# Edits to a nanobody directed at VirB7

The target was the putative type IV secretion system lipoprotein VirB7 from Christiangramia. Its binding site comprised several strands and adjoining loops.

Target sequence: MKKIFFLLISIAVLTSCSDDDDSITDDGTKIIGKWFLIDIRIAGSQNNLSECNQNSYIQFNADNTSKSEFYDDSEGESEVECKLEDSNEGEWKYLGNNRYQIYVPNFGNQTGNVNFVNDTRFIFTSSEIPGGEVVFEK

Starting nanobody sequence: EVQLVESGGGLVQPGGSLRLSCAASGYTSGIRLMGWYRQAPGKGREFVAAIKRNGEQIYADSVKGRFTISRDNSKNTVYLQMNSLRAEDTAVYYCAAFIRFFFFFAYWGQGTQVTVSS

Structure prediction before any mutation:
């Protein structure tokens, strides 16, 4: 009982680490996983994606490879068809300070800021595209 | 690869009009969005207007009601009709083409100067 109470008194040391998680190492691994495209925002305009577009994703792997698929609606019939438009294998690199470089063959490098809103959502921005935001979710 | 050629800039008096054009060539089938940014002296580049392949238009608040963006899909060309021009519209106007929404893979034109001066 005495040892357990002593550990509880030490909780203050643990609470000092409330913002400690992955930021201490700053290795950029929070991006690892499969993230679905939820929204694109330009100058405050929201909801610029169809339900079909939201099947699109990018997967970041621990070996610094990536895989992405983009889905889009097919037009011209009375029925909307959701089709895979692009599939790519690429690479990613963490540049520090929440900045990432993402390489896609045939399109080159895209460098931008990744803001992790929470554990399941991030927003990508680039200084080359002011007012543009791309929203991803697990 | 996408190439963008802008035209239509020039000198105009306040209250006047200009029409900018941007013709795209190369890998144009992948373009989802085309539009315009501008950069005034001493300022950063700012969004002006964009148009989706389906014709949906997006405008910055500063140009709503004065500028109209349109698209001629047969020519892969986007137009910016600028009416009621003001001195603060003076800038270099850049055409942009966006291949993929989720990473902003963008191509840029060389820019065309618009000067609004009496």
């Amino acid at each position: 009982m005495k040892k357990i109470f002593f550990l509880l008194i030490s909780i203050a040391v643990l609470t000092s680490c409330s913002d400690d998680d992955d930021s201490i190492t700053d290795d950029g691994t929070k991006i690892i996983g499969k993230w679905f495209l939820i929204d694109i925002r330009i100058a405050g305009s929201q909801n610029n994606l169809s339900e079909c577009n939201q099947n699109s994703y990018i997967q970041f792997n621990a070996d610094n490879t990536s895989k992405s698929e983009f889905y889009d609606d097919s037009e011209g019939e009375s029925e909307v068809e959701c089709k895979l438009e692009d599939s790519n294998e690429g690479e990613w690199k963490y540049l520090g300070n929440n900045r990432y470089q993402i390489y896609v063959p045939n399109f080159g490098n895209q460098t931008g800021n990744v803001n992790f809103v929470n554990d399941t959502r991030f927003i990508f921005t680039s200084s080359e595209i002011p007012g543009g935001e791309v929203v991803f979710e697990k | 690869e996408v190439q963008l050629v802008e035209s239509g800039g020039g000198l105009v008096q306040p209250g006047g009009s200009l029409r900018l054009s941007c013709a795209a060539s190369g890998y144009t089938s992948g373009i989802r969005l085309m539009g315009w940014y501008r950069q005034a002296p001493g300022k950063g580049r700012e969004f002006v207007a964009a148009i989706k392949r389906n014709g949906e238009q997006i405008y910055a608040d500063s140009v709503k009601g004065r500028f109209t963006i349109s698209r001629d899909n047969s020519k892969n060309t986007v137009y910016l009709q600028m009416n009621s021009l003001r001195a603060e519209d003076t800038a270099v106007y850049y055409c942009a083409a966006f291949i993929r929404f989720f990473f902003f893979f963008a191509y840029w034109g060389q820019g065309t100067q618009v000067t609004v001066s009496s």

All structures and binding outcomes below were predicted by a model, not measured. Residues were numbered sequentially along each chain, without an antibody numbering scheme. Each design was built from and compared with the reference, the best design up to that point.

## Design 1: R100L, F101G, F102I

In silico, the R100L, F101G, F102I variant's affinity improved over the starting nanobody, making it the reference. In CDR3, Leu100 exchanged a salt bridge to target Asp86 for packing against Ile40, Leu49 and Phe70, while Gly101 gave up target Ile40. Phe102 had lain against target Ser68 and Phe70; Ile102 kept Ser68 and reached Ser56, Tyr57, Val104 and Phe136. Smaller side chains may have let the loop settle closer to the strands.

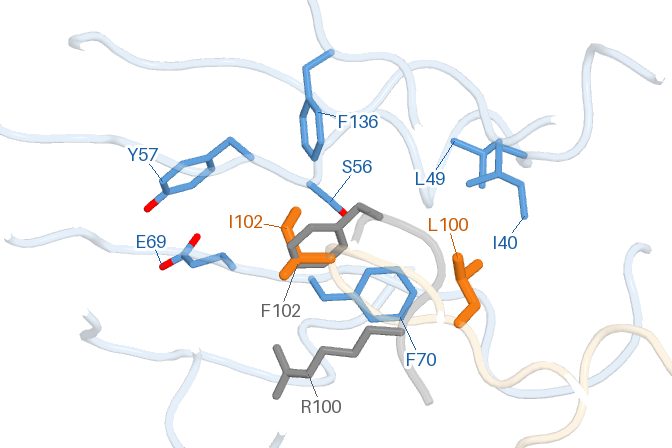
F102I and R100L (old side chains gray, new orange) with target residues in blue, including Ile40, Phe70 and Phe136. Each close-up shows one of several predicted models, with close polar atoms joined by dashes; the text goes by what most predictions agree on, which may be fewer bonds.

## Design 2: E56Q, F103Y, F105S

E56Q, F103Y and F105S yielded a looser predicted binder than the reference. Phe103 had contacted target Ile102, Gln110, Phe124 and Phe136. Tyr103 kept only Gln110 and moved to target Val104, Phe107 and Val134, perhaps because its hydroxyl was costly to bury. Ser105 largely lost target Phe107, and binder position 56 made no lasting contact either way.

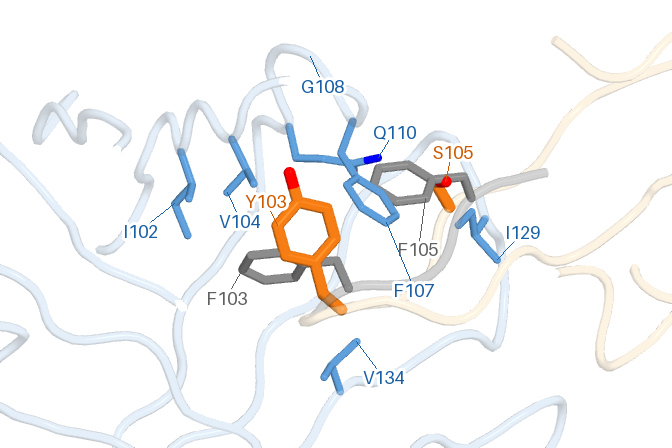
F103Y and F105S with target Ile102, Val104, Phe107 and Gln110.

## Design 3: I102P, F104L, F105L

I102P, F104L and F105L seemed to leave predicted affinity intact, and the reference was retained. Pro102 contacted just target Ser68 and Phe107. Phe104 had spanned target Ile40, Ile42, Ile129, Gly132 and Val134, whereas Leu104 kept only Ile129. Leu105 still met target Phe107, and binder Phe103 gained target Ile58. The contacts did not explain why the lost packing was tolerated.

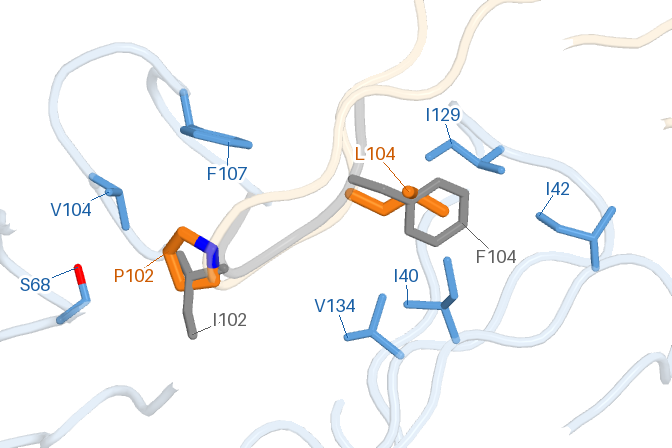
I102P and F104L with target Ser68, Phe107 and Ile129.

## Design 4: I58L, I102T, F104N

Owing to I58L, I102T and F104N, the modelled complex weakened greatly. The pose shifted, and binder Leu58 only grazed target Ser45. Thr102 retained target Ser56, Tyr57 and Ser68 but lost Val104 and Phe136. Asn104 gained a backbone hydrogen bond to target Gln110 but shed Ile40, Ile42 and Ile129. Polar side chains probably suited these hydrocarbon surfaces poorly.

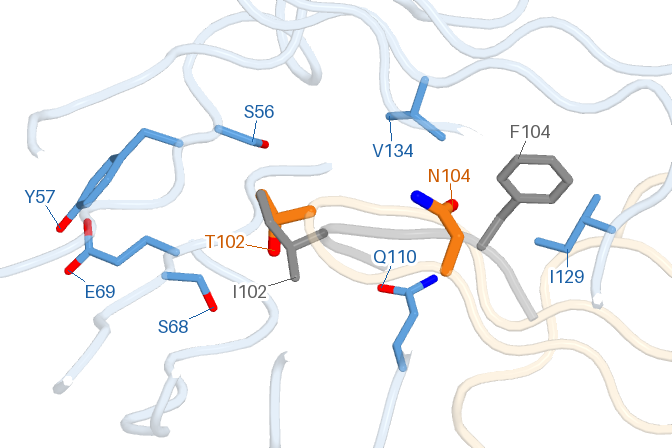
I102T and F104N with target Tyr57, Ser68, Gln110 and Val134.

## Design 5: I58T, F103S, F105W

The computed affinity of the I58T, F103S, F105W variant declined sharply relative to the reference. Ser103 lost the hydrophobic cluster of target Ile102, Phe124 and Phe136, plausibly leaving it unfilled. Trp105 moved from target Phe107 to Val104 and Gln110, while binder Thr58 only brushed target Gly44 and Ser45.

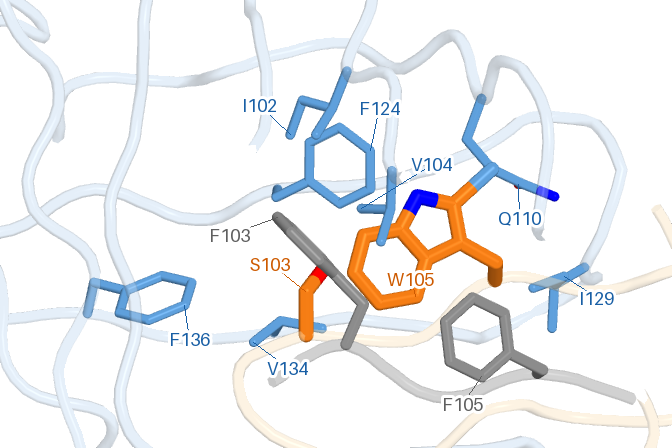
F103S and F105W with target Ile102, Val104, Phe124 and Phe136.

## Design 6: F98Y, F103A, F105A

When F98Y, F103A and F105A were evaluated, the result was a much looser predicted binder. Both alanines lost their former partners and lay near the target's N-terminus instead, with Ala103 against Leu7. Tyr98 kept target Ile129 and added Ile42, apparently too little to offset the removal of two rings.

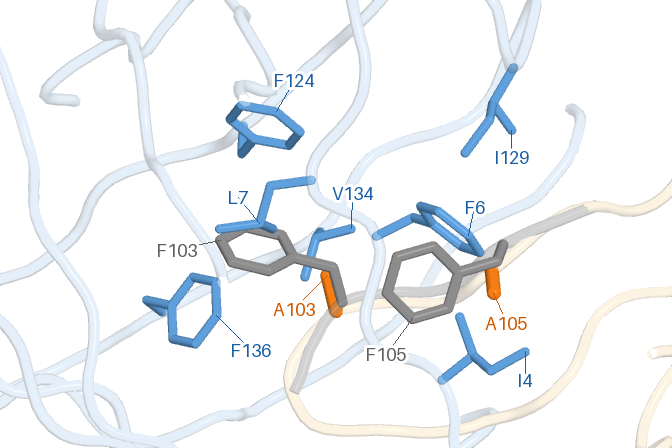
F103A and F105A with target Ile4, Phe6, Leu7, Phe124 and Phe136.

## Design 7: L33F, L100F, A106M

L33F, L100F and A106M appeared to diminish modelled affinity. In CDR1, Phe33 gained packing against target Ile42 and Asn48. However, Phe100 lost target Phe70, and Met106 lost alanine's contact with target Ile129, suggesting that the added bulk fitted CDR3 poorly.

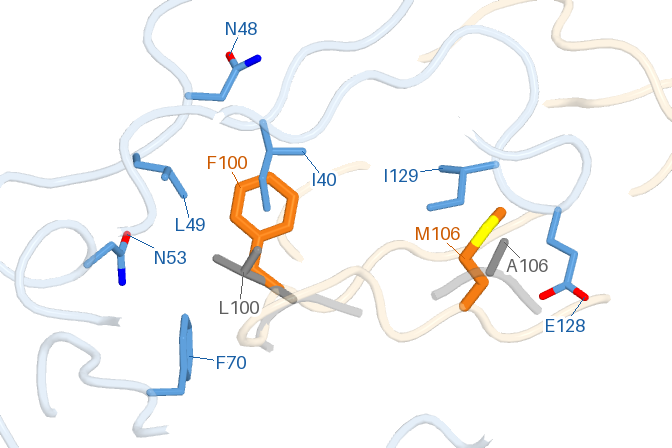
L100F and A106M with target Ile40, Leu49, Phe70 and Ile129.

## Design 8: K52F, F98Y, F104Y

With K52F, F98Y and F104Y, the complex was predicted to weaken. In CDR2, Phe52 rested against target Asn48 but could not supply lysine's hydrogen bond. Tyr98 kept target Ile129, and Tyr104 kept every partner except target Gly132. Either the missing bond or the hydroxyls beside nonpolar surface could have been responsible.

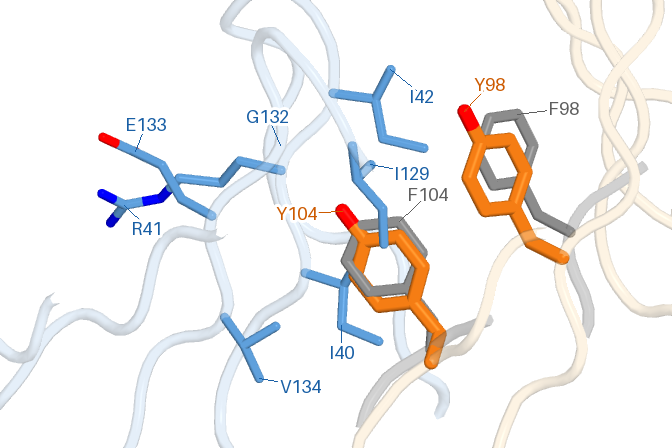
F104Y and F98Y with target Ile40, Ile42, Ile129 and Gly132.

## Design 9: R32Y, F103L, F104L

In silico, the R32Y, F103L, F104L variant gained affinity, and it became the reference. In CDR1, Tyr32 replaced a salt bridge to target Asp72 with packing against Ile40 and Asn48 and a hydrogen bond to the Asn48 backbone. Binder Arg53 took over the bridge. Leu103 preserved contact with target Ile102, Phe124 and Phe136, so reaching that cluster required no ring. Leu104 retained target Ile42 and Ile129 and added a backbone hydrogen bond to Gln110. No single edit could be credited.

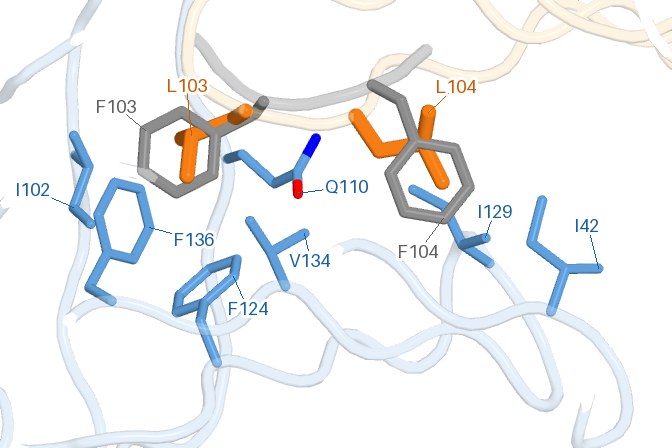
F104L and F103L with target Ile42, Ile102, Gln110, Ile129 and Phe136.

## Design 10: Y32Q, G101I, I102S

Y32Q, G101I and I102S produced a far looser predicted binder than the new reference. Gln32 lost target Ile40 and Asn48, although Ile101 gained target Phe107. Ser102 hydrogen-bonded to the backbone of target Tyr57 but surrendered isoleucine's broad packing, probably a poor exchange.

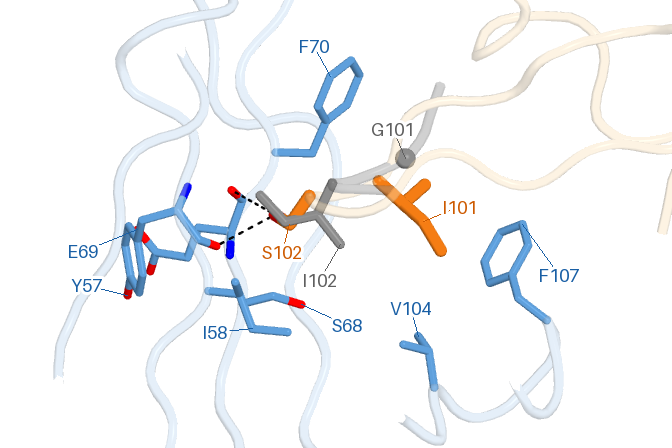
I102S and G101I with target Tyr57, Ile58, Val104 and Phe107.

## Design 11: R53H, L100V, F105L

R53H, L100V and F105L seemed to reduce computed affinity. His53 made a hydrogen bond to target Asp72 in place of the salt bridge. Val100 added target Ile40, and Leu105 traded target Val104 for Gln110. The pose shifted, separating binder Tyr37 from its hydrogen bond to target Pro130 and binder Ile58 from target Ser45, which may have outweighed the local gains.

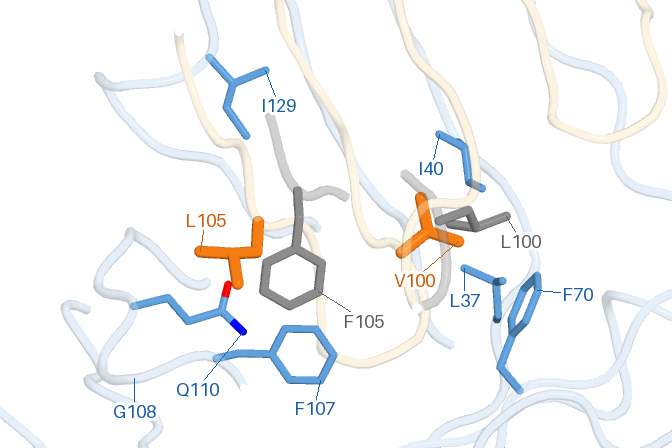
L100V and F105L with target Ile40, Phe70, Phe107 and Gln110.

## Design 12: Y32V, L100K, L104N

Owing to Y32V, L100K and L104N, the modelled complex weakened. Val32 scarcely reached target Asn48. Lys100 formed a salt bridge to target Asp72 while binder Arg53 lost its own, so the added charge probably gained little. Asn104 lost target Ile42 and Gln110 and placed a polar amide against Ile40, Ile129 and Val134.

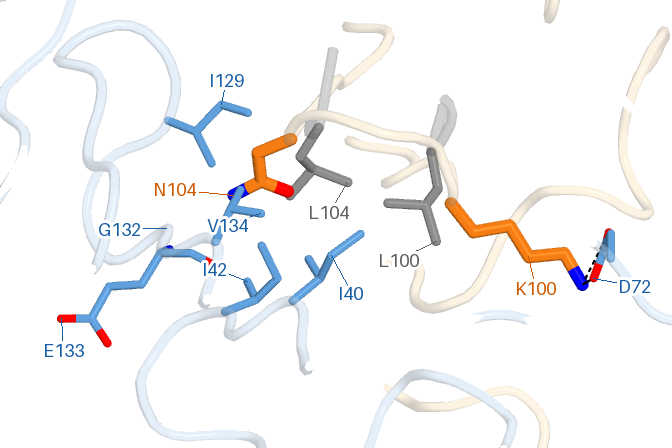
L104N and L100K with target Ile40, Asp72, Ile129 and Val134.

## Design 13: G30S, L33A, R53H

The G30S, L33A, R53H variant's predicted affinity improved over the reference, and these edits were carried forward. None of the new residues touched the target consistently: Ala33 gave up target Ile42, and His53 the bridge to target Asp72. Binder Tyr32 moved from target Ile40 to Ile42 and now hydrogen-bonded to the Asn48 side chain, while binder Ile102 gained target Leu37. The benefit may have been indirect, since the edited residues' own contacts did not explain it.

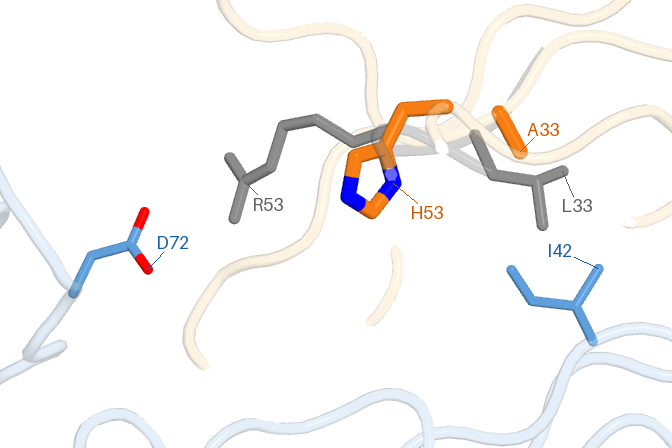
R53H and L33A with target Ile42 and Asp72.

## Design 14: Y32S, I58D, I102L

Evaluation of Y32S, I58D and I102L gave a much looser predicted binder than the updated reference. Ser32 lost target Ile42 and Asn48, and Asp58 replaced packing against target Ser45 with a hydrogen bond. In a shifted pose, Leu102 kept only target Val104 among isoleucine's partners, adding Asn88 and Phe107. Binder Tyr37 also left target Pro130, suggesting disruption well beyond the edits.

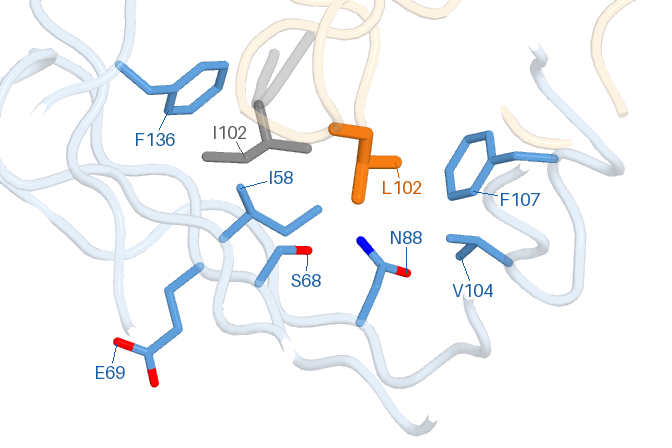
I102L with target Ile58, Asn88, Val104, Phe107 and Phe136.

## Design 15: E56K, I102L, A106T

E56K, I102L and A106T appeared to diminish modelled affinity severely. Lys56 gained a hydrogen bond to the backbone of target Gln46, but Thr106 only skimmed target Ile129. The pose again shifted, leaving Leu102 against target Val104 alone. The recurrence suggested that shape mattered at binder position 102 as well as hydrophobicity, although I102L was never tested alone.

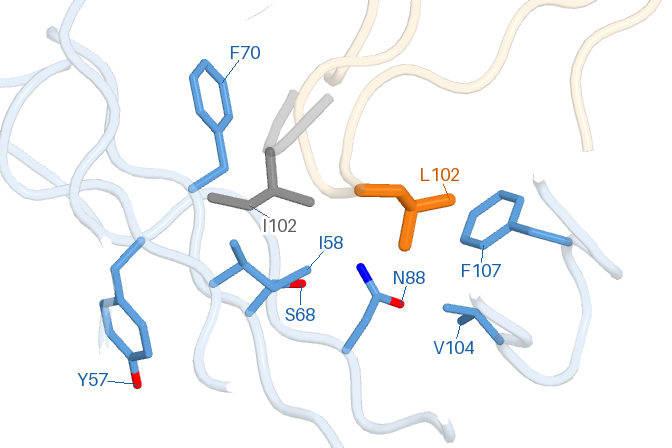
I102L with target Tyr57, Ile58, Ser68 and Val104.

## Design 16: E56G, I102F, L103F

With E56G, I102F and L103F, the predicted complex became far weaker. Gly56 made no stable contact. Phe102 lost target Leu37, Ser56, Tyr57 and Phe136 while gaining Glu69 and Asn88, and Phe103 extended to target Phe60, Phe122 and Phe124. The pose shifted and binder Tyr32 lost its hydrogen bond, possibly because the adjacent rings displaced the loop.

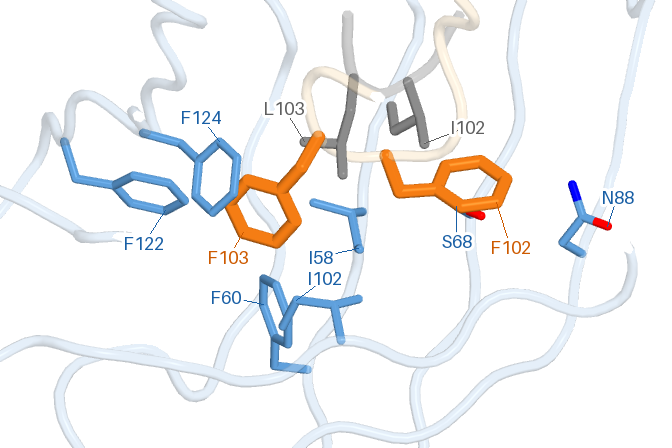
I102F and L103F with target Ile58, Phe60, Asn88, Phe122 and Phe124.

## Design 17: Y32A, F98R, L104F

In silico, the Y32A, F98R, L104F variant's affinity fell far below the reference. No reliable binding arrangement emerged, so new contacts could not be assigned. Previously, all three positions had touched target Ile42, and Phe98 and Leu104 also met target Ile129. Introducing a charge on this nonpolar patch may have contributed.

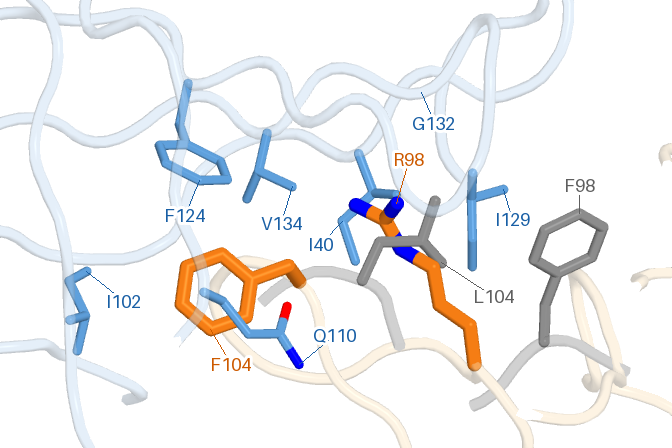
L104F and F98R with target Ile40, Ile129 and Val134.

## Design 18: Y32S, I99L, I102S

Y32S, I99L and I102S resulted in a binder expected to hold the target far more loosely. Ser32 lost target Ile42 and Asn48, and Leu99 lost a marginal contact with target Phe107. Ser102 hydrogen-bonded to the backbones of target Tyr57 and Glu69, but polar bonds again seemed unable to replace nonpolar packing.

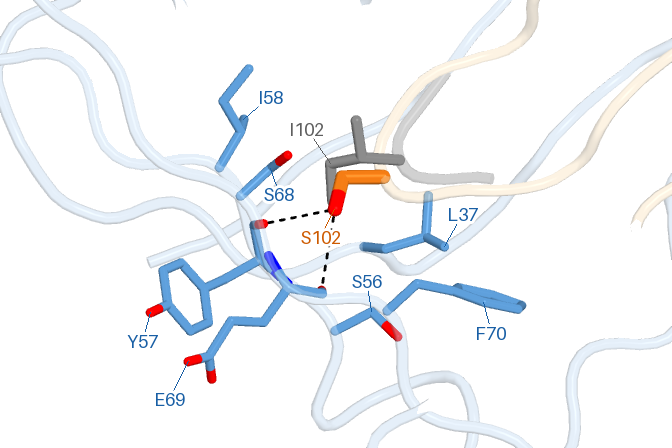
I102S with target Leu37, Tyr57, Ser68 and Glu69.

## Final design and interface preferences

Design 13 was the best overall, with far better predicted binding than the start. It carried G30S, R32Y, L33A, R53H, R100L, F101G, F102I, F103L and F104L.

Final sequence: EVQLVESGGGLVQPGGSLRLSCAASGYTSSIYAMGWYRQAPGKGREFVAAIKHNGEQIYADSVKGRFTISRDNSKNTVYLQMNSLRAEDTAVYYCAAFILGILLFAYWGQGTQVTVSS

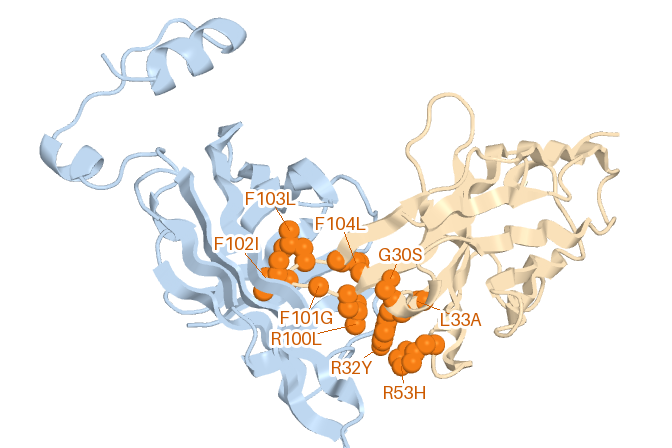
The final complex, with the target pale blue, the binder pale orange and side chains differing from the start as orange spheres.

Because edits came in groups, preferences at single positions remained inferences. The predictions favored a nonpolar CDR3 with a largely aliphatic center. Binder Ile102 spanned target Leu37, Ser56, Tyr57, Ile58, Ser68, Val104 and Phe136; only proline replaced it without an overall loss. Binder positions 103 and 104 suited leucine or, in earlier references, phenylalanine, the first facing target Ile102 and Phe136 and the second target Ile40, Ile42 and Ile129. Binder Phe98, Leu100, Phe105 and the small Ala106 extended this hydrophobic surface.

Around it, the predictions favored hydrogen bonds from binder Tyr32 and Lys52 to target Asn48, and from framework Tyr37 to the backbone of target Pro130. The starting salt bridges appeared dispensable. The changes to avoid were polar side chains at binder positions 102 to 104, leucine or phenylalanine at 102, very small residues at 103 and 105, and smaller replacements for Tyr32.